# Design review: a nanobody against FliW

Target, the flagellar assembly factor FliW from Nocardioidaceae: MTAATTEAPAVETVPTLEMVQPILGFPAARHFTIVDHHDSLLRTLQCLDDTDLRFLVVPPNVFYPDYAPVVSDQVVEDLEITAESDVLLLVLLSAPDGLATATVNLRAPLVINVRTRRAAQVVLEDQDHPLAAPLQS

Starting nanobody (VHH): QLQLVESGGGLVQPGGSLRLSCEASGFPFSLLAFGWYRQAPGKQRELVAFINTDSTTNYADSVKGRFTISRDNAKNTVYLQMNSLRPEDTAIYYCAAKRYLGDISIRYWGKGTPVTVSS

Predicted structure:
């Protein structure tokens, strides 16, 4: 028997990302949503499998306009990327002491296909990108 | 689907020359950048020469003045002219293509062509 309230308001569905290649250290965290913050480039990548798990993320090109990670054709196939408009880049932000000293991981970006909602953390081992790049100069 | 086919490898004496070719198909050639990489036994694969879509080039210090990368858009082919070859140049040489896709790039690999420099 379904328990339902006849007067409950409509609930807007939350777009879901599927991690086809997981975030390092979190192999069981497969489904996420992105929560935007008003007047901020910060976003929260909220795990739907573990509500206590979340990551701060930012688009790297705002802070590092020359950032152009090189990915394998396997990543493109796994994410089903077919057009430039499919691609969203985000990088994990670390701010244990606040935003003034925050860093971003440019060596392991999140590559997201916004059309298919498939995502991967891609480790760029053969490229010279820092693990802890300053958010500001 | 983008495919890369290398040719021109072989056995050559020290001081000799070889010209490697890489024919690309399955994507507009003028929109690709190319690199020649090499991998010697027990070593990591390294970029030796790179040519961008605008034909600007970059070389590893170990090959500057001896190797020349070029491209022929009419033949869909990238070349590596290798002069003054040394035993240290012995490796499998790989053609790689780089396709720009907005904020990312995609790298594709050929199967490689072996080069042996031996007296």

The site on FliW centres on the strand V70 to S72, the loop residues A68 and P69 before it, and the helical residues D73 and V76 after it. Target I81, E84, V87 and L89 extend this surface. The nanobody engages it through CDR3, with S105 and R107 hydrogen bonding to the target backbone and neighbouring side chains resting on the surface around them. Residues are numbered sequentially along each chain, without an antibody numbering scheme.

Every structure and every effect on binding described here is computed rather than measured. Each trial makes one edit to the parent sequence, meaning the best design up to that point.

## Binder positions 102 and 107

Trial 1, G102A, is predicted to impair binding severely. Binder G102 only grazes target E84, yet with alanine the nanobody has no reliable placement. Glycine allows backbone conformations that other residues resist, so the loop may need that freedom, or may lack room for a side chain.

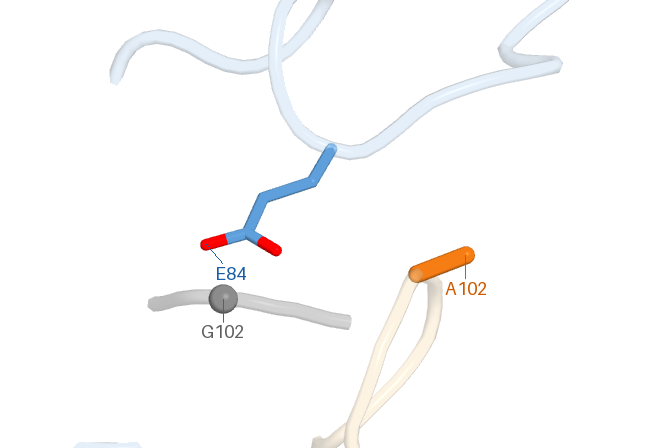
G102A laid onto the parent's pose near target E84, with the old side chain in gray, the new one in orange and target residues in blue. Each close-up shows one of several predicted models, with close polar atoms joined by dashes; the text counts only contacts that most of the models share.

With R107T in trial 2, the modelled interface deteriorates sharply. Binder R107 lies against target V70, shares a backbone hydrogen bond with V71 and forms a salt bridge with D126. The variant cannot be positioned with confidence. Threonine could still make the backbone bond, so the loss of arginine's reach and charge is the likelier cause.

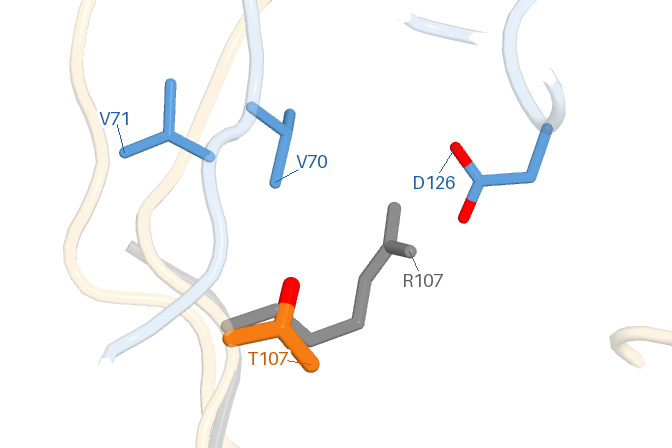
R107T laid onto the parent's pose, with target V70, V71 and D126.

Trial 3 tests G102E, which is predicted to impair binding greatly. Glycine's glancing contact with target E84 gives way to an uncertain binding mode. Repulsion between the glutamates may contribute, but neutral alanine also fares badly, which points to the loss of glycine itself.

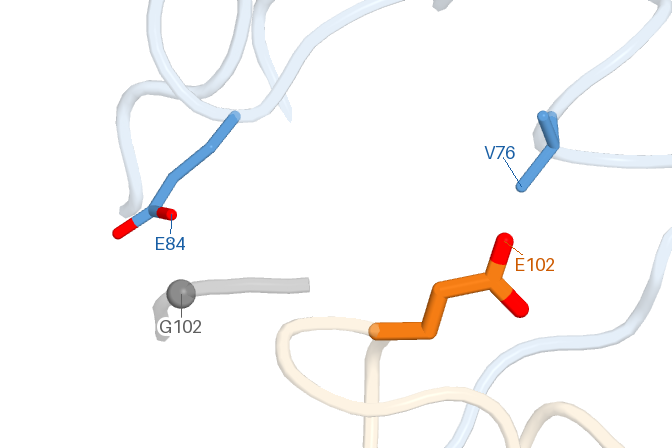
G102E laid onto the parent's pose, with target V76 and E84.

## Along the target strand and the adjoining helix

In trial 4, S105I is predicted to improve binding. Isoleucine keeps serine's backbone hydrogen bonds to target P69 and V71 and its contact with V70, and also reaches A68. A β-branched, nonpolar side chain suits an extended backbone and probably covers this hydrophobic patch better. S105I joins the parent sequence.

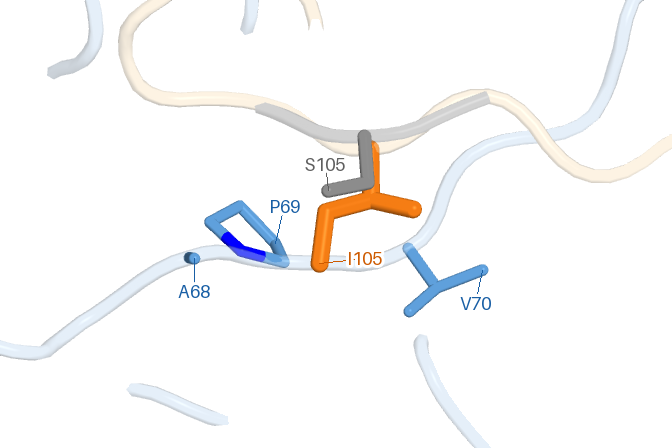
S105I beside target A68, P69 and V70.

Trial 5 introduces Y108R, and the modelled interface deteriorates. Arginine rests against target D73 as tyrosine does and adds a salt bridge to it, while binder D103 loses contact with target L89. An exposed salt bridge often gains little over hydration, and this one may not make up for the missing ring.

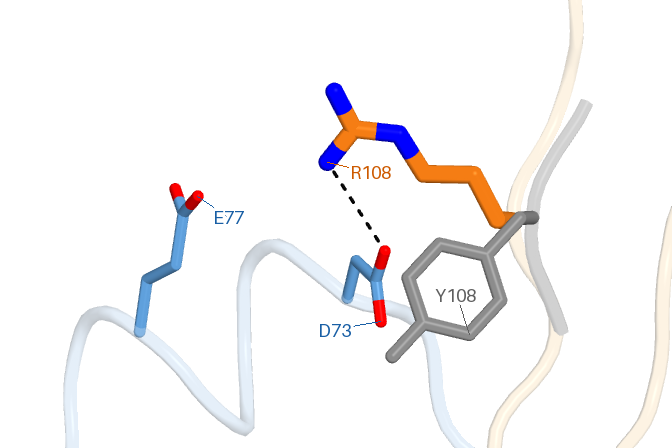
Y108R with target D73 and E77.

The edit in trial 6 is I106V, and the modelled interface improves. Valine touches the same target residues, D73 and V76, and binder L101 gains a contact with target I81. Trimming one carbon may let the loop settle more closely while preserving β-branching. I106V is carried forward.

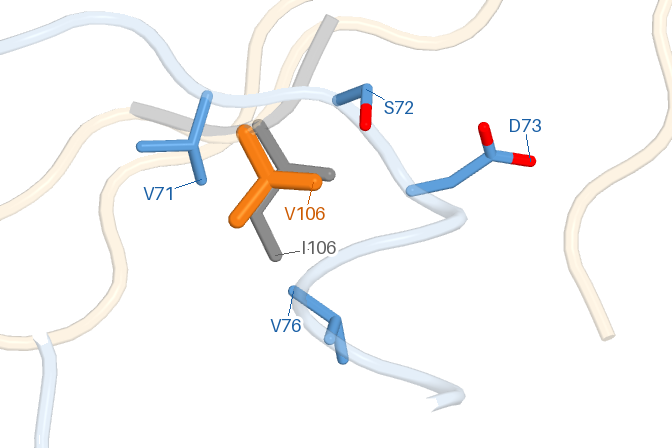
I106V with target V71, S72, D73 and V76.

V106E, in trial 7, is predicted to impair binding severely. Where valine fits against target D73 and V76, glutamate yields no dependable complex. It would put a negative charge beside an aspartate and a nonpolar side chain, probably an unfavourable setting on both counts.

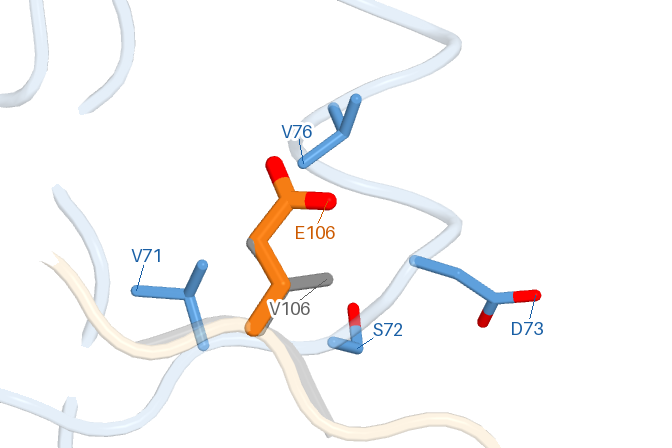
V106E laid onto the parent's pose, with target V71, S72, D73 and V76.

Trial 8 makes the edit V106M, and the modelled interface deteriorates greatly. No trustworthy arrangement replaces valine's packing against target D73 and V76. Methionine is nonpolar but long and unbranched, which suggests that shape matters here as well as hydrophobicity.

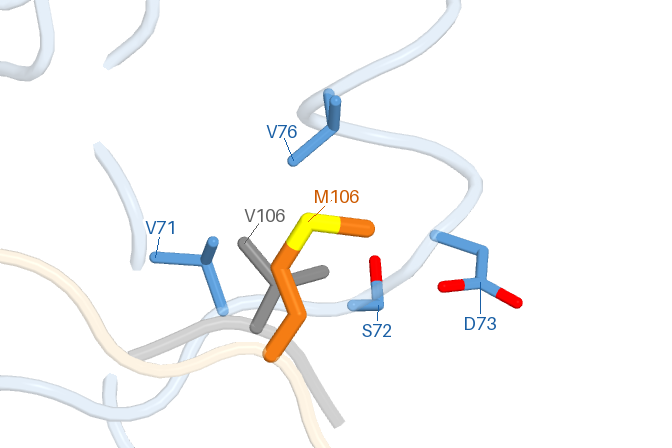
V106M with target V71, S72, D73 and V76.

In trial 9, I105F is predicted to impair binding. Phenylalanine retains the contacts with target A68 and V70 and the backbone bonds to P69 and V71. Elsewhere, binder I104 gains contact with target P69, but binder G102 loses a backbone hydrogen bond that the parent sequence now makes to target E84. The larger ring may be accommodated by shifting the loop.

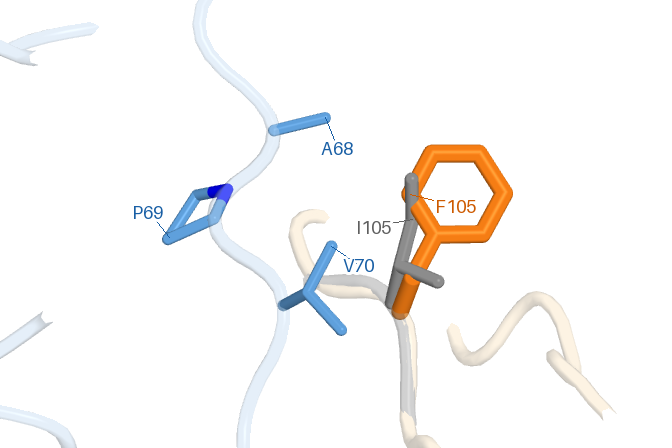
I105F beside target A68, P69 and V70.

With Y108N in trial 10, the modelled interface deteriorates. Asparagine stays against target D73 and adds a hydrogen bond to it, and binder L101 gains contact with target V76. These gains do not explain the result. Taken with Y108R, it suggests that tyrosine's broad ring is worth more than an added polar bond to target D73.

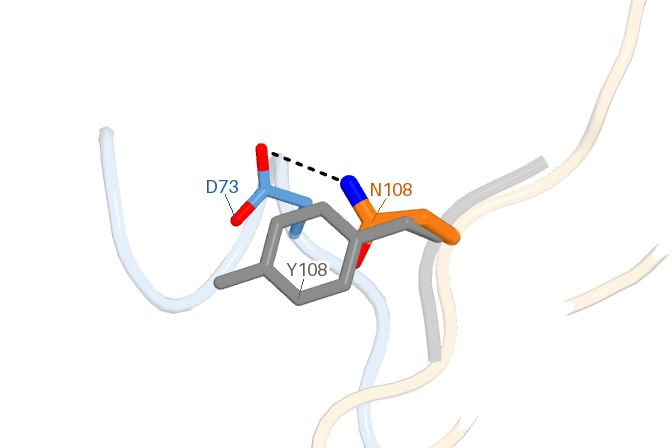
Y108N next to target D73.

## Binder positions 100 to 103

Trial 11, L101R, is predicted to impair binding greatly. In the parent sequence, leucine nestles against target I81, A83 and E84, whereas the variant's placement is uncertain. Although arginine could in principle pair with E84, its long, charged side chain probably fits the nonpolar part of this patch poorly.

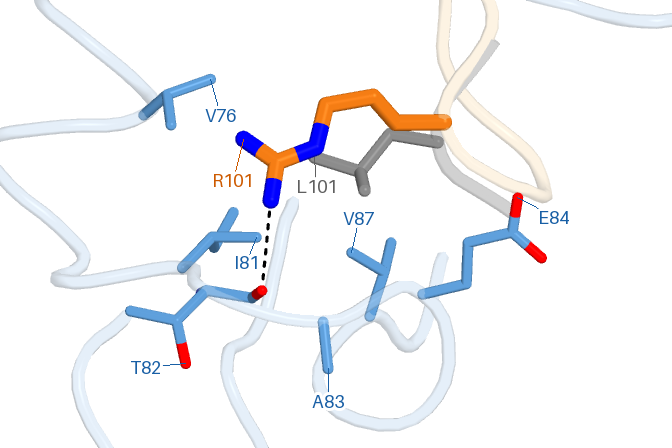
L101R with target V76, I81, T82, A83, E84 and V87.

D103Y follows in trial 12, and the modelled interface deteriorates. Tyrosine keeps aspartate's contact with target L89 and extends to N61. However, binder L101 leaves target I81, and binder G102 loses its backbone bond to target E84. The added bulk seems to gain local contact at the expense of the neighbouring residues.

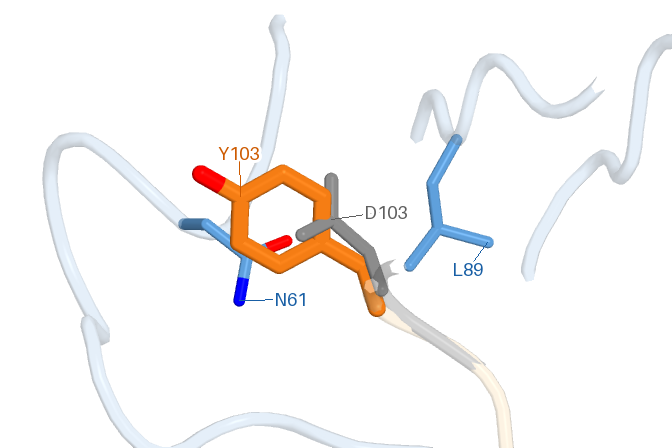
D103Y with target N61 and L89.

Trial 13 tests Y100R, which is predicted to improve binding. Tyrosine has no persistent contact with the target, and arginine merely brushes target A68, so the contacts offer little explanation. A positive charge may complement this acidic target at longer range. Y100R enters the parent sequence.

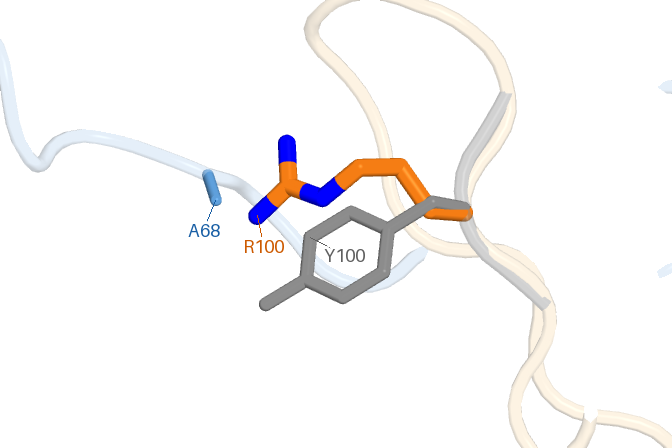
Y100R near target A68.

## Side chains facing target V76, V87 and V70

In trial 14, V106Y causes the modelled interface to deteriorate sharply. With tyrosine in place of the valine that meets target D73 and V76, the nanobody has no convincing placement. The ring is probably too large, consistent with valine outranking isoleucine, glutamate and methionine here.

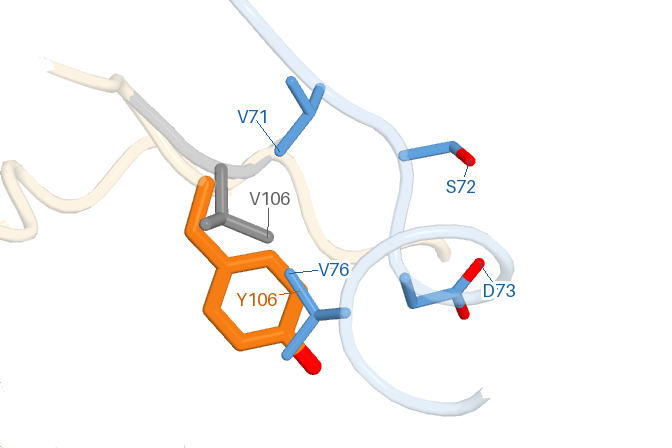
V106Y with target V71, S72, D73 and V76.

I104W, the edit in trial 15, is predicted to impair binding severely. Isoleucine sits against target V87 and L89, and tryptophan touches these as well as V71, I81 and V111. The wider contact does not account for the decline. One possibility is that the rigid indole crowds this hydrophobic patch and strains the loop.

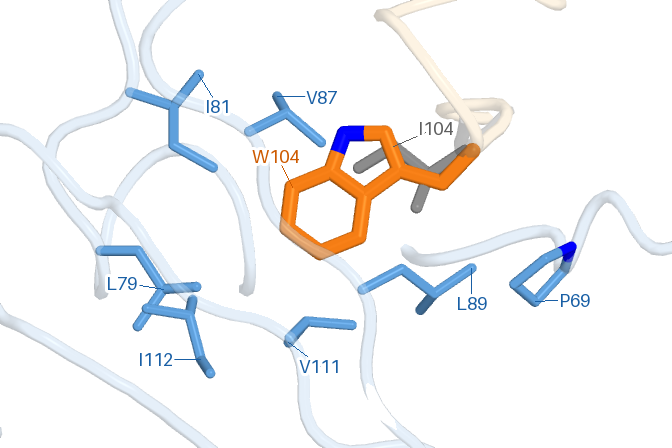
I104W among target P69, L79, I81, V87, L89, V111 and I112.

Trial 16, K98L, leaves predicted binding essentially unchanged. Both side chains lie against target V70, suggesting that lysine's hydrocarbon stem and leucine serve about equally well. The parent sequence keeps K98.

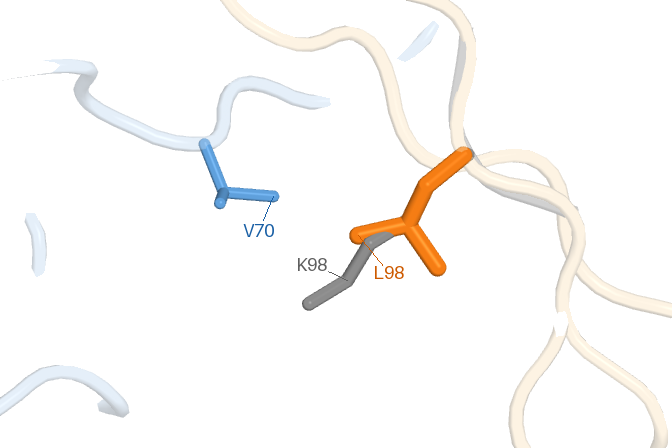
K98L beside target V70.

## The interface as a whole

The best design carries Y100R+S105I+I106V. It is predicted to bind far better than the starting nanobody, and its interface is modelled with confidence.

Final sequence: QLQLVESGGGLVQPGGSLRLSCEASGFPFSLLAFGWYRQAPGKQRELVAFINTDSTTNYADSVKGRFTISRDNAKNTVYLQMNSLRPEDTAIYYCAAKRRLGDIIVRYWGKGTPVTVSS

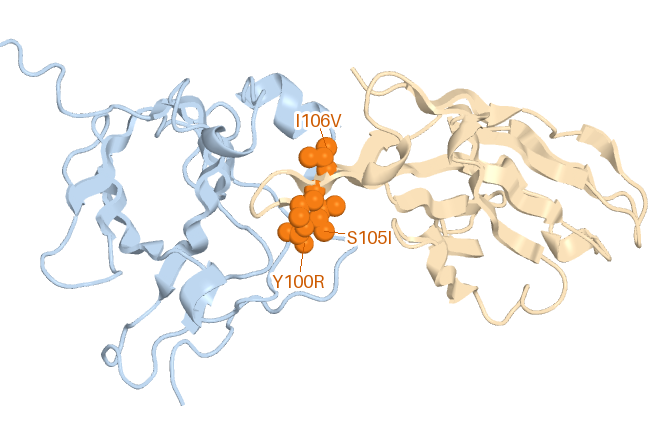
The final complex, with the target in pale blue, the binder in pale orange and the side chains changed by Y100R+S105I+I106V as orange spheres.

The predictions favour a CDR3 that runs alongside the target strand and pairs with its backbone. In the final model, binder I105 hydrogen bonds to target P69 and V71, and binder R107 to target V71 and D73. Isoleucine is preferred at binder position 105, where it covers target A68 and V70, and compact valine at 106, against target D73 and V76. Arginine is strongly preferred to threonine at 107, although its initial salt bridge to target D126 is not among the final contacts.

Around this core, the models favour aliphatic side chains on the target's nonpolar surface, with binder L101 on target I81 and binder I104 on target V87 and L89. They also favour keeping binder G102, whose backbone bonds to target E84, along with binder D103 and Y108. Arginine is preferred to tyrosine at binder position 100, while 98 accepts lysine or leucine.

The predictions argue against replacing the binder's glycine at 102, introducing arginine at 101 or glutamate at 106, and adding bulk from 103 to 106 beyond that of the final residues. On this target, a close fit of the whole loop appears to matter more than an extra contact from any one side chain.